Variants of a minibinder against a bacterial DUF695 domain-containing protein

Target sequence: MAVRRVAVDWDDLEMALTSHMDEWAFYLDLRTGRVHMVPVFPSEGEDVELSEQEIDAGLAAEDLVPVEPFPSSLEYGWMVEFADSVAEQRLRGLLRVALDGRGAFRRFKNVLADHPDERARWFAYRDWHLRATLQLMSEDE

Starting binder, 82 residues: MSKLFKRLRERIKKRLRKKFKKENGGEVDEEEVEKEALRILEKNGALFHMTREAPGEKMTLDIDPKKWAHYFQGGLMDLLAQ

Predicted starting complex, target first:
Amino acid sequence: MAVRRVAVDWDDLEMALTSHMDEWAFYLDLRTGRVHMVPVFPSEGEDVELSEQEIDAGLAAEDLVPVEPFPSSLEYGWMVEFADSVAEQRLRGLLRVALDGRGAFRRFKNVLADHPDERARWFAYRDWHLRATLQLMSEDE
Amino acid sequence: MSKLFKRLRERIKKRLRKKFKKENGGEVDEEEVEKEALRILEKNGALFHMTREAPGEKMTLDIDPKKWAHYFQGGLMDLLAQ
């Protein structure tokens, strides 16, 4: 089993890891570090970046690997930790309430939309966790 | 805004134009296309990326293709529990 050292386009990979788009499949190209987006059910006449045959060949050659979003439970845990880390009592309480029950992801981001400094800190915090998780995946031999 | 997000948004809009054109006798209201595309992106967690700066950063990873696939088939949570 050959390990591939790849310089990955981080903006592409982050998008694929955090977006729950069931209608699209994502593949990381180990030759280029770019992420391909392919419709799961192509519309009639729709141009596709990779044909089914190209996908099958790329997977068999280990030139492509699938990318799926990280489990929502993982990101939820990061949101809870972030909320608990917020120094301002009012915002901390709003985030904790936002995370309770259905629609937590939407409410969390809506609360942060009004707090740009903490919103930027959340992005940096999430970015760190995404990278740390990917590094663990890379180091686990 | 990442290149992948831009491509995703344009693909969604292209599908919406086709759908609305069929429903509306060939005419397409681009304002409604944009509004619906943003709704779909928000619903699926993608809208965070619209306003983010995308500096074109590279991240070097050592990828074992078979272990990579395994992590996305349930193995990731086992790894993180260690």

The binder wrapped around the target. Its first helix lay against target M15, W24 and M37, its third helix approached K109 and F123, its strand paired with the target's N-terminal strand, and its last two helices covered the surface around target M137. All structures and outcomes here are predictions, untested by experiment.

1. The first design carried F72M, in the fourth helix, where phenylalanine had packed against target L17, E68, F70 and M137. The modelled interaction got stronger, and this became the running best. Methionine touched only target V67 and E68, so its contacts did not readily explain the gain.

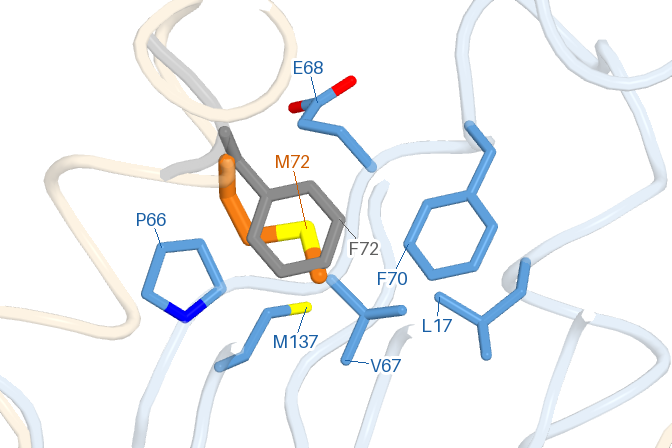
F72M with target L17, V67, E68, F70 and M137, showing the old side chain in gray, the new in orange and target residues in blue. Throughout, dashed lines are the polar contacts of just the one model drawn; a bond that most other predictions lack is treated as absent in the text.

2. E42D shortened a second-helix glutamate that had only grazed target R106. The change was expected to help and was kept. Aspartate made no lasting target contact, and binder R52 lost a salt bridge to target D127, leaving the benefit unexplained.

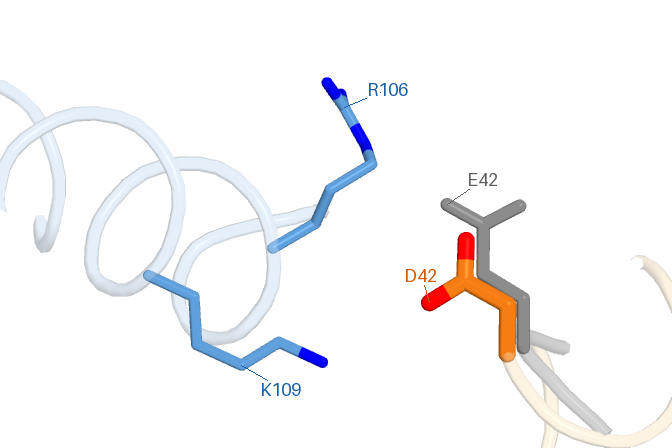
E42D with target R106 and K109.

3. K18R replaced a first-helix lysine that hydrogen-bonded to the backbone of target E44. The modelled interaction stayed about the same, and the running best stood. Arginine made the same bond, suggesting that either long, basic side chain could serve.

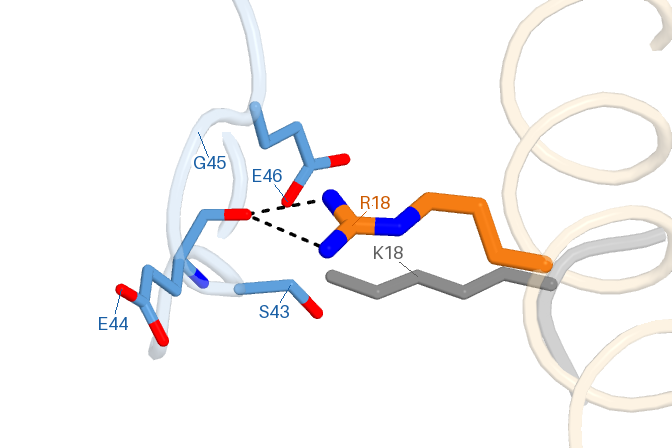
K18R with target S43, E44, G45 and E46.

4. R15L replaced a first-helix arginine that formed salt bridges with target E23 and E46, lay against W24 and hydrogen-bonded to the F41 backbone. The modelled interaction weakened, so arginine stayed. Leucine merely brushed target W24 and S43, and probably suited this acidic site poorly because its side chain has neither charge nor a hydrogen-bond donor.

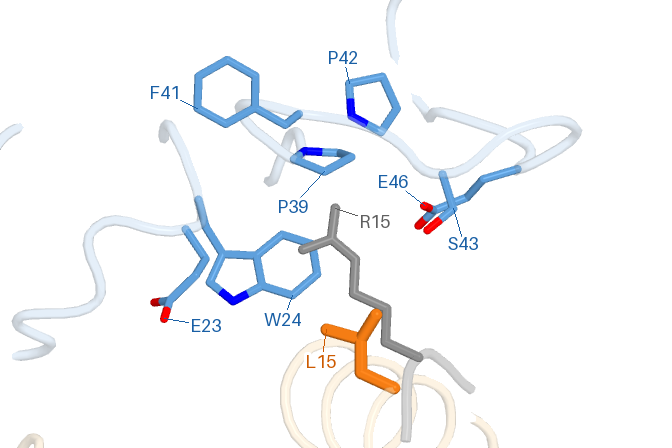
R15L with target E23, W24, F41, S43 and E46.

5. P65R altered a fourth-helix proline resting on target L30 and E62. It made little predicted difference and was not kept. Arginine formed a salt bridge with target E62 and touched V65 but left L30, perhaps an even trade.

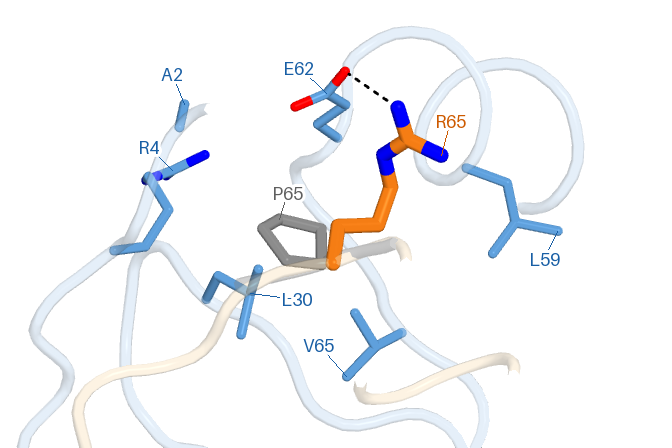
P65R with target L30, E62 and V65.

6. In the third helix, H49R replaced a histidine that contacted target E14 and M15 and hydrogen-bonded to T18. This was expected to hurt, and histidine was retained. Arginine paired with target E14 and bonded to the D11 backbone, which apparently did not make up for the compact ring's fit against M15 and T18.

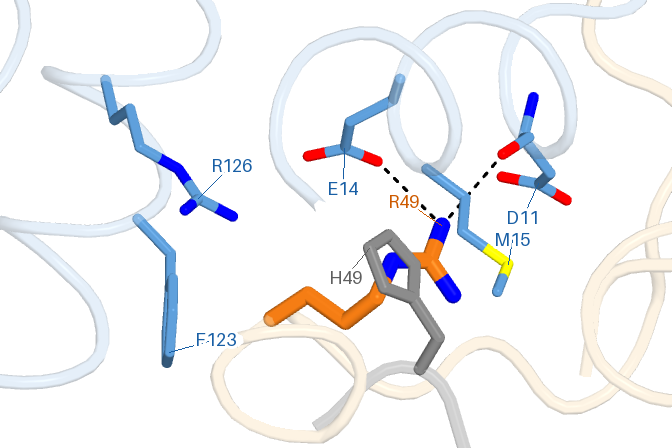
H49R with target D11, E14 and M15, the old binder superimposed on the new pose.

7. The next design combined M59F+L61M+M77R. In the strand, binder M59 and L61 had made backbone hydrogen bonds with target V8 and V6, with M59 also against W10 and R131; fifth-helix M77 had touched target P71. The modelled interaction got weaker, and the set was dropped. The strand kept those contacts and M61 added target L134, whereas R77 found no steady partner. Losing the nonpolar contact with target P71 was a plausible cause, but no change was tested alone.

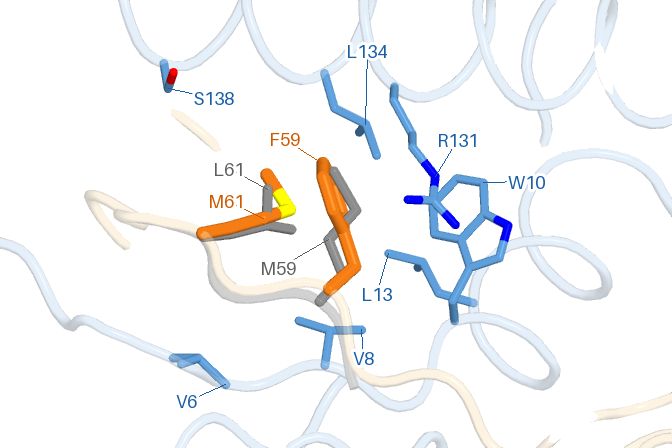
M59F+L61M with target V6, V8, W10, R131 and L134.

8. R7H replaced a first-helix arginine that paired with target E49 and bonded to the V35 backbone, close to the like-charged R34. The change was expected to hurt and was discarded. Histidine lay against target M37 instead, and binder R15 lost its bond to target F41. The cost may have come from these lost polar contacts, at position 7 or farther along the helix.

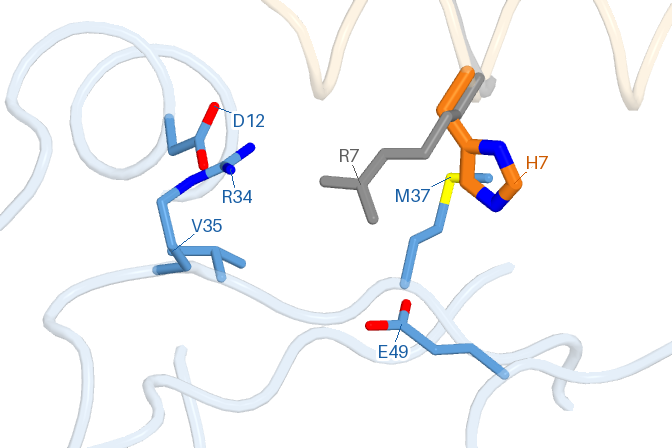
R7H with target R34, V35, M37 and E49.

9. F48E put an acid in place of a third-helix phenylalanine lying against target F123 and R126. The modelled interaction strengthened, giving a new running best. Glutamate still touched F123 and formed salt bridges with target K109 and R126, so it probably matched this basic patch better than an uncharged ring.

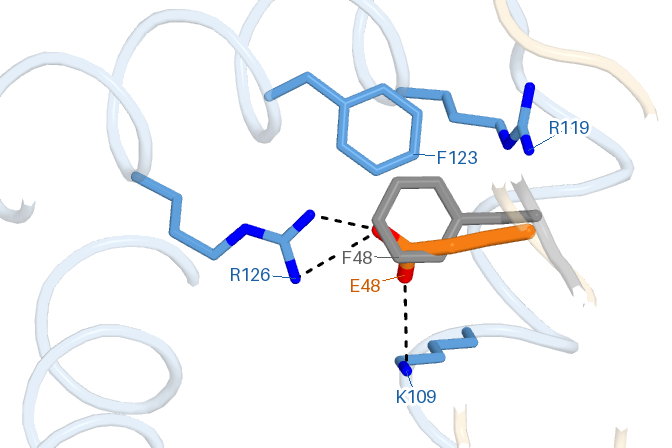
F48E with target K109, R119, F123 and R126.

10. Y71S removed a fourth-helix ring that touched target M137. The prediction hardly moved, and tyrosine stayed. Serine also reached M137, suggesting that the ring contributed little.

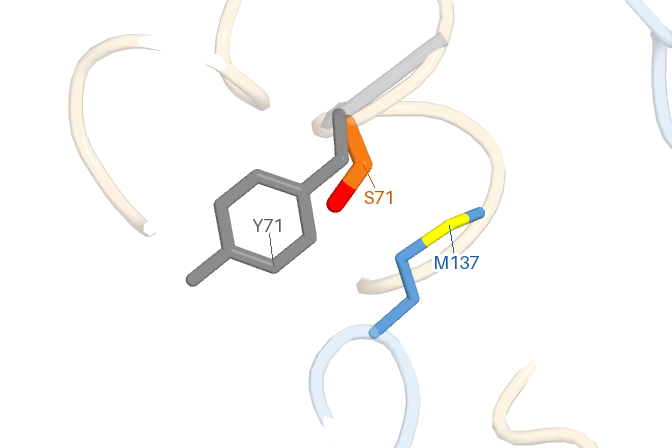
Y71S with target M137.

11. P55T changed a loop proline in marginal contact with target D11. The modelled interaction was essentially unchanged, and the running best stood. Threonine hydrogen-bonded to D11 through both backbone and side chain, a gain possibly offset as binder A54 lost contact with D11 and binder K58 lost its salt bridge to target D9.

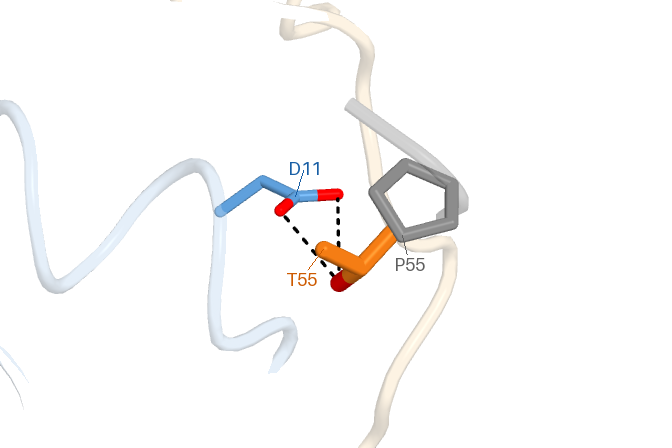
P55T with target D11.

12. P65W placed a large ring where proline now touched target R4, L30 and E62. It was expected neither to help nor to hurt and was left out. Tryptophan met target L59, E62 and V65 and bonded to the L64 backbone, while binder I63 and D64 lost contacts. As with arginine here, gains and losses seemed to balance.

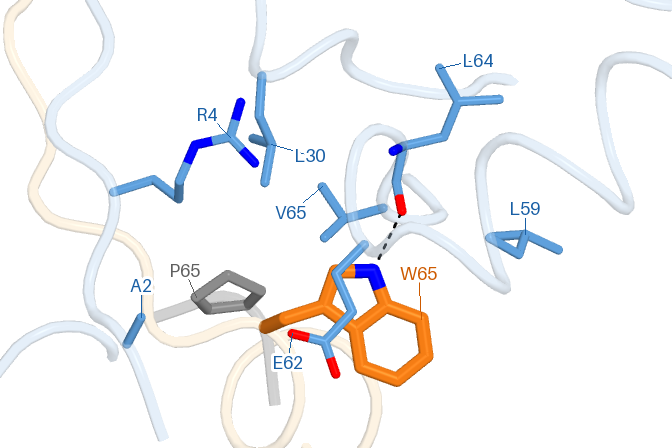
P65W with target R4, L30, L59, E62, L64 and V65.

13. R15H exchanged the arginine that engaged target E23, W24, F41 and E46. The modelled interaction got weaker, and the change was dropped. Histidine, shorter and mostly neutral, held no steady contact. Together with R15L, this suggested that the site favored both reach and positive charge.

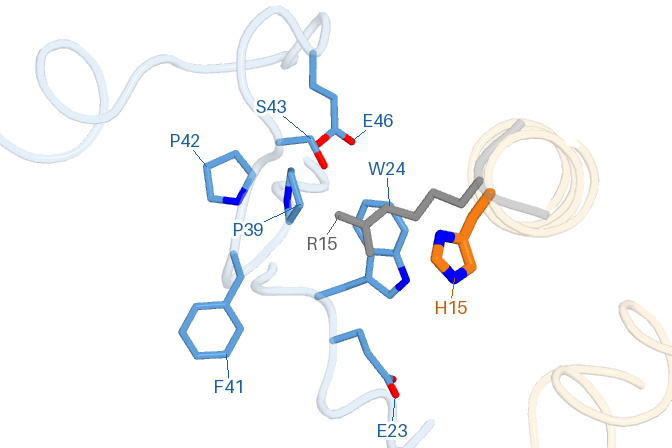
R15H with target E23, W24, F41 and E46.

14. R52S shortened a loop arginine that paired with target E14 and lay on F123, near the like-charged R126. It was expected to hurt, so arginine remained. Serine made no lasting contact, and binder T51, A54 and G56 also lost theirs, suggesting that arginine had anchored the loop.

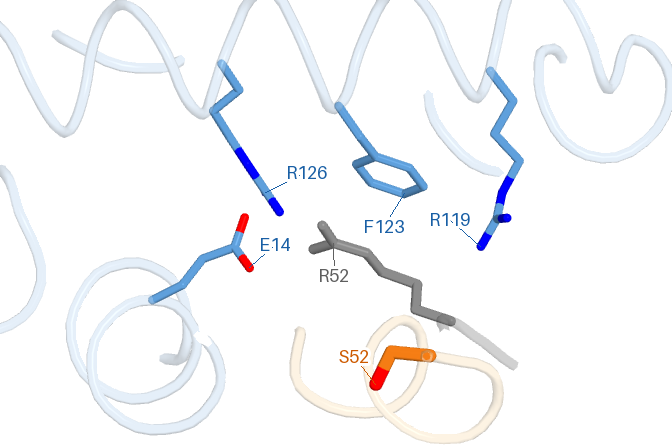
R52S with target E14, R119, F123 and R126.

15. L79M replaced a fifth-helix leucine set against target L136 and M137. With the modelled interaction about level, leucine was retained. Methionine touched the same residues, consistent with a surface that accepted either nonpolar side chain.

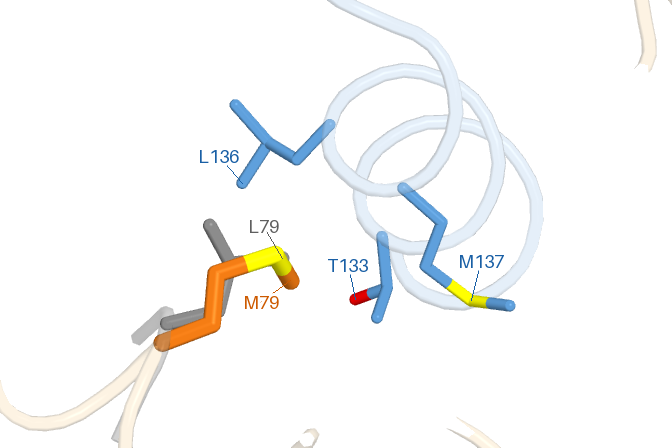
L79M with target T133, L136 and M137.

16. R7V+N44G+D62L altered three regions. Binder R7 had bonded to target V35 and E49 near R34, and binder N44 had paired with the target H20 backbone and touched M21. Binder D62 had touched target V3, formed a salt bridge with R5 and hydrogen-bonded to S138. The modelled interaction got stronger, and all three changes were kept. V7 only skimmed target M37, G44 kept the backbone bond, and L62 lay against target R5, E139 and E141, pairing with the E139 backbone. Engaging the target's C-terminal tail may have outweighed the loss of arginine contacts also seen with R7H, but the individual effects were not separated.

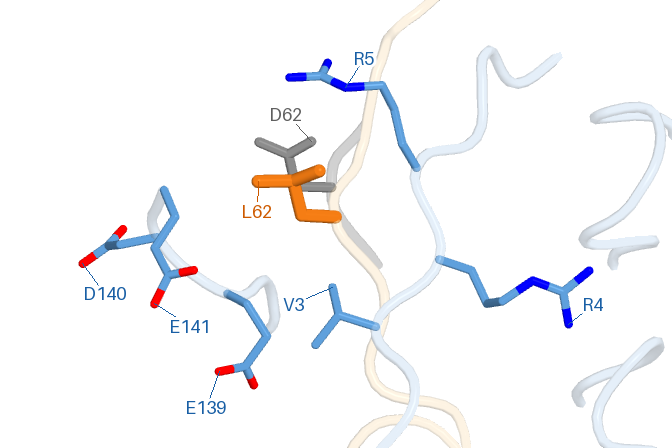
D62L with target V3, R5, E139 and E141.

The best design overall carried R7V+E42D+N44G+F48E+D62L+F72M. Its modelled interaction was far stronger than that of the starting binder, and its interface was predicted with confidence.

Final sequence: MSKLFKVLRERIKKRLRKKFKKENGGEVDEEEVEKEALRILDKGGALEHMTREAPGEKMTLLIDPKKWAHYMQGGLMDLLAQ

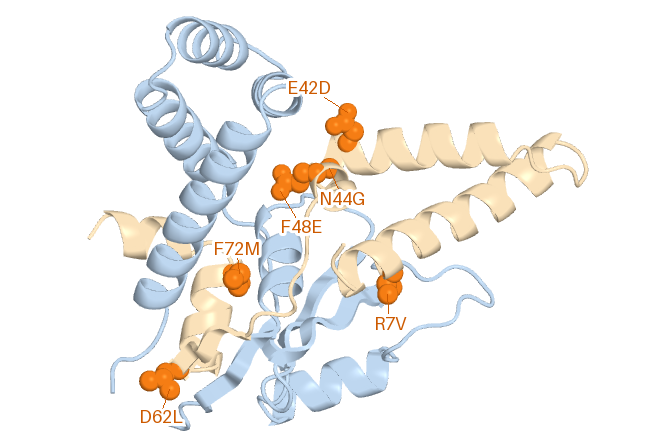
The final complex, with the target in pale blue, the binder in pale orange and side chains that differ from the start as orange spheres.

The predictions favored charges matched to local patches: arginine at binder position 15 for target E23 and E46, arginine at 52 for target E14, and glutamate at 48 for target K109 and R126. They also preferred histidine to arginine at 49 and, for unclear reasons, methionine at 72 and aspartate at 42. Valine at 7, glycine at 44 and leucine at 62 were favored only as a set. The rest of the interface relied on strand pairing and on nonpolar packing by binder L4, L8, W68 and L76, four residues that were never varied. Binder positions 18, 55, 65, 71 and 79 tolerated the alternatives tried without predicted gain. The models argued against shortening binder R15 or R52, placing histidine at 7, or combining M59F+L61M+M77R.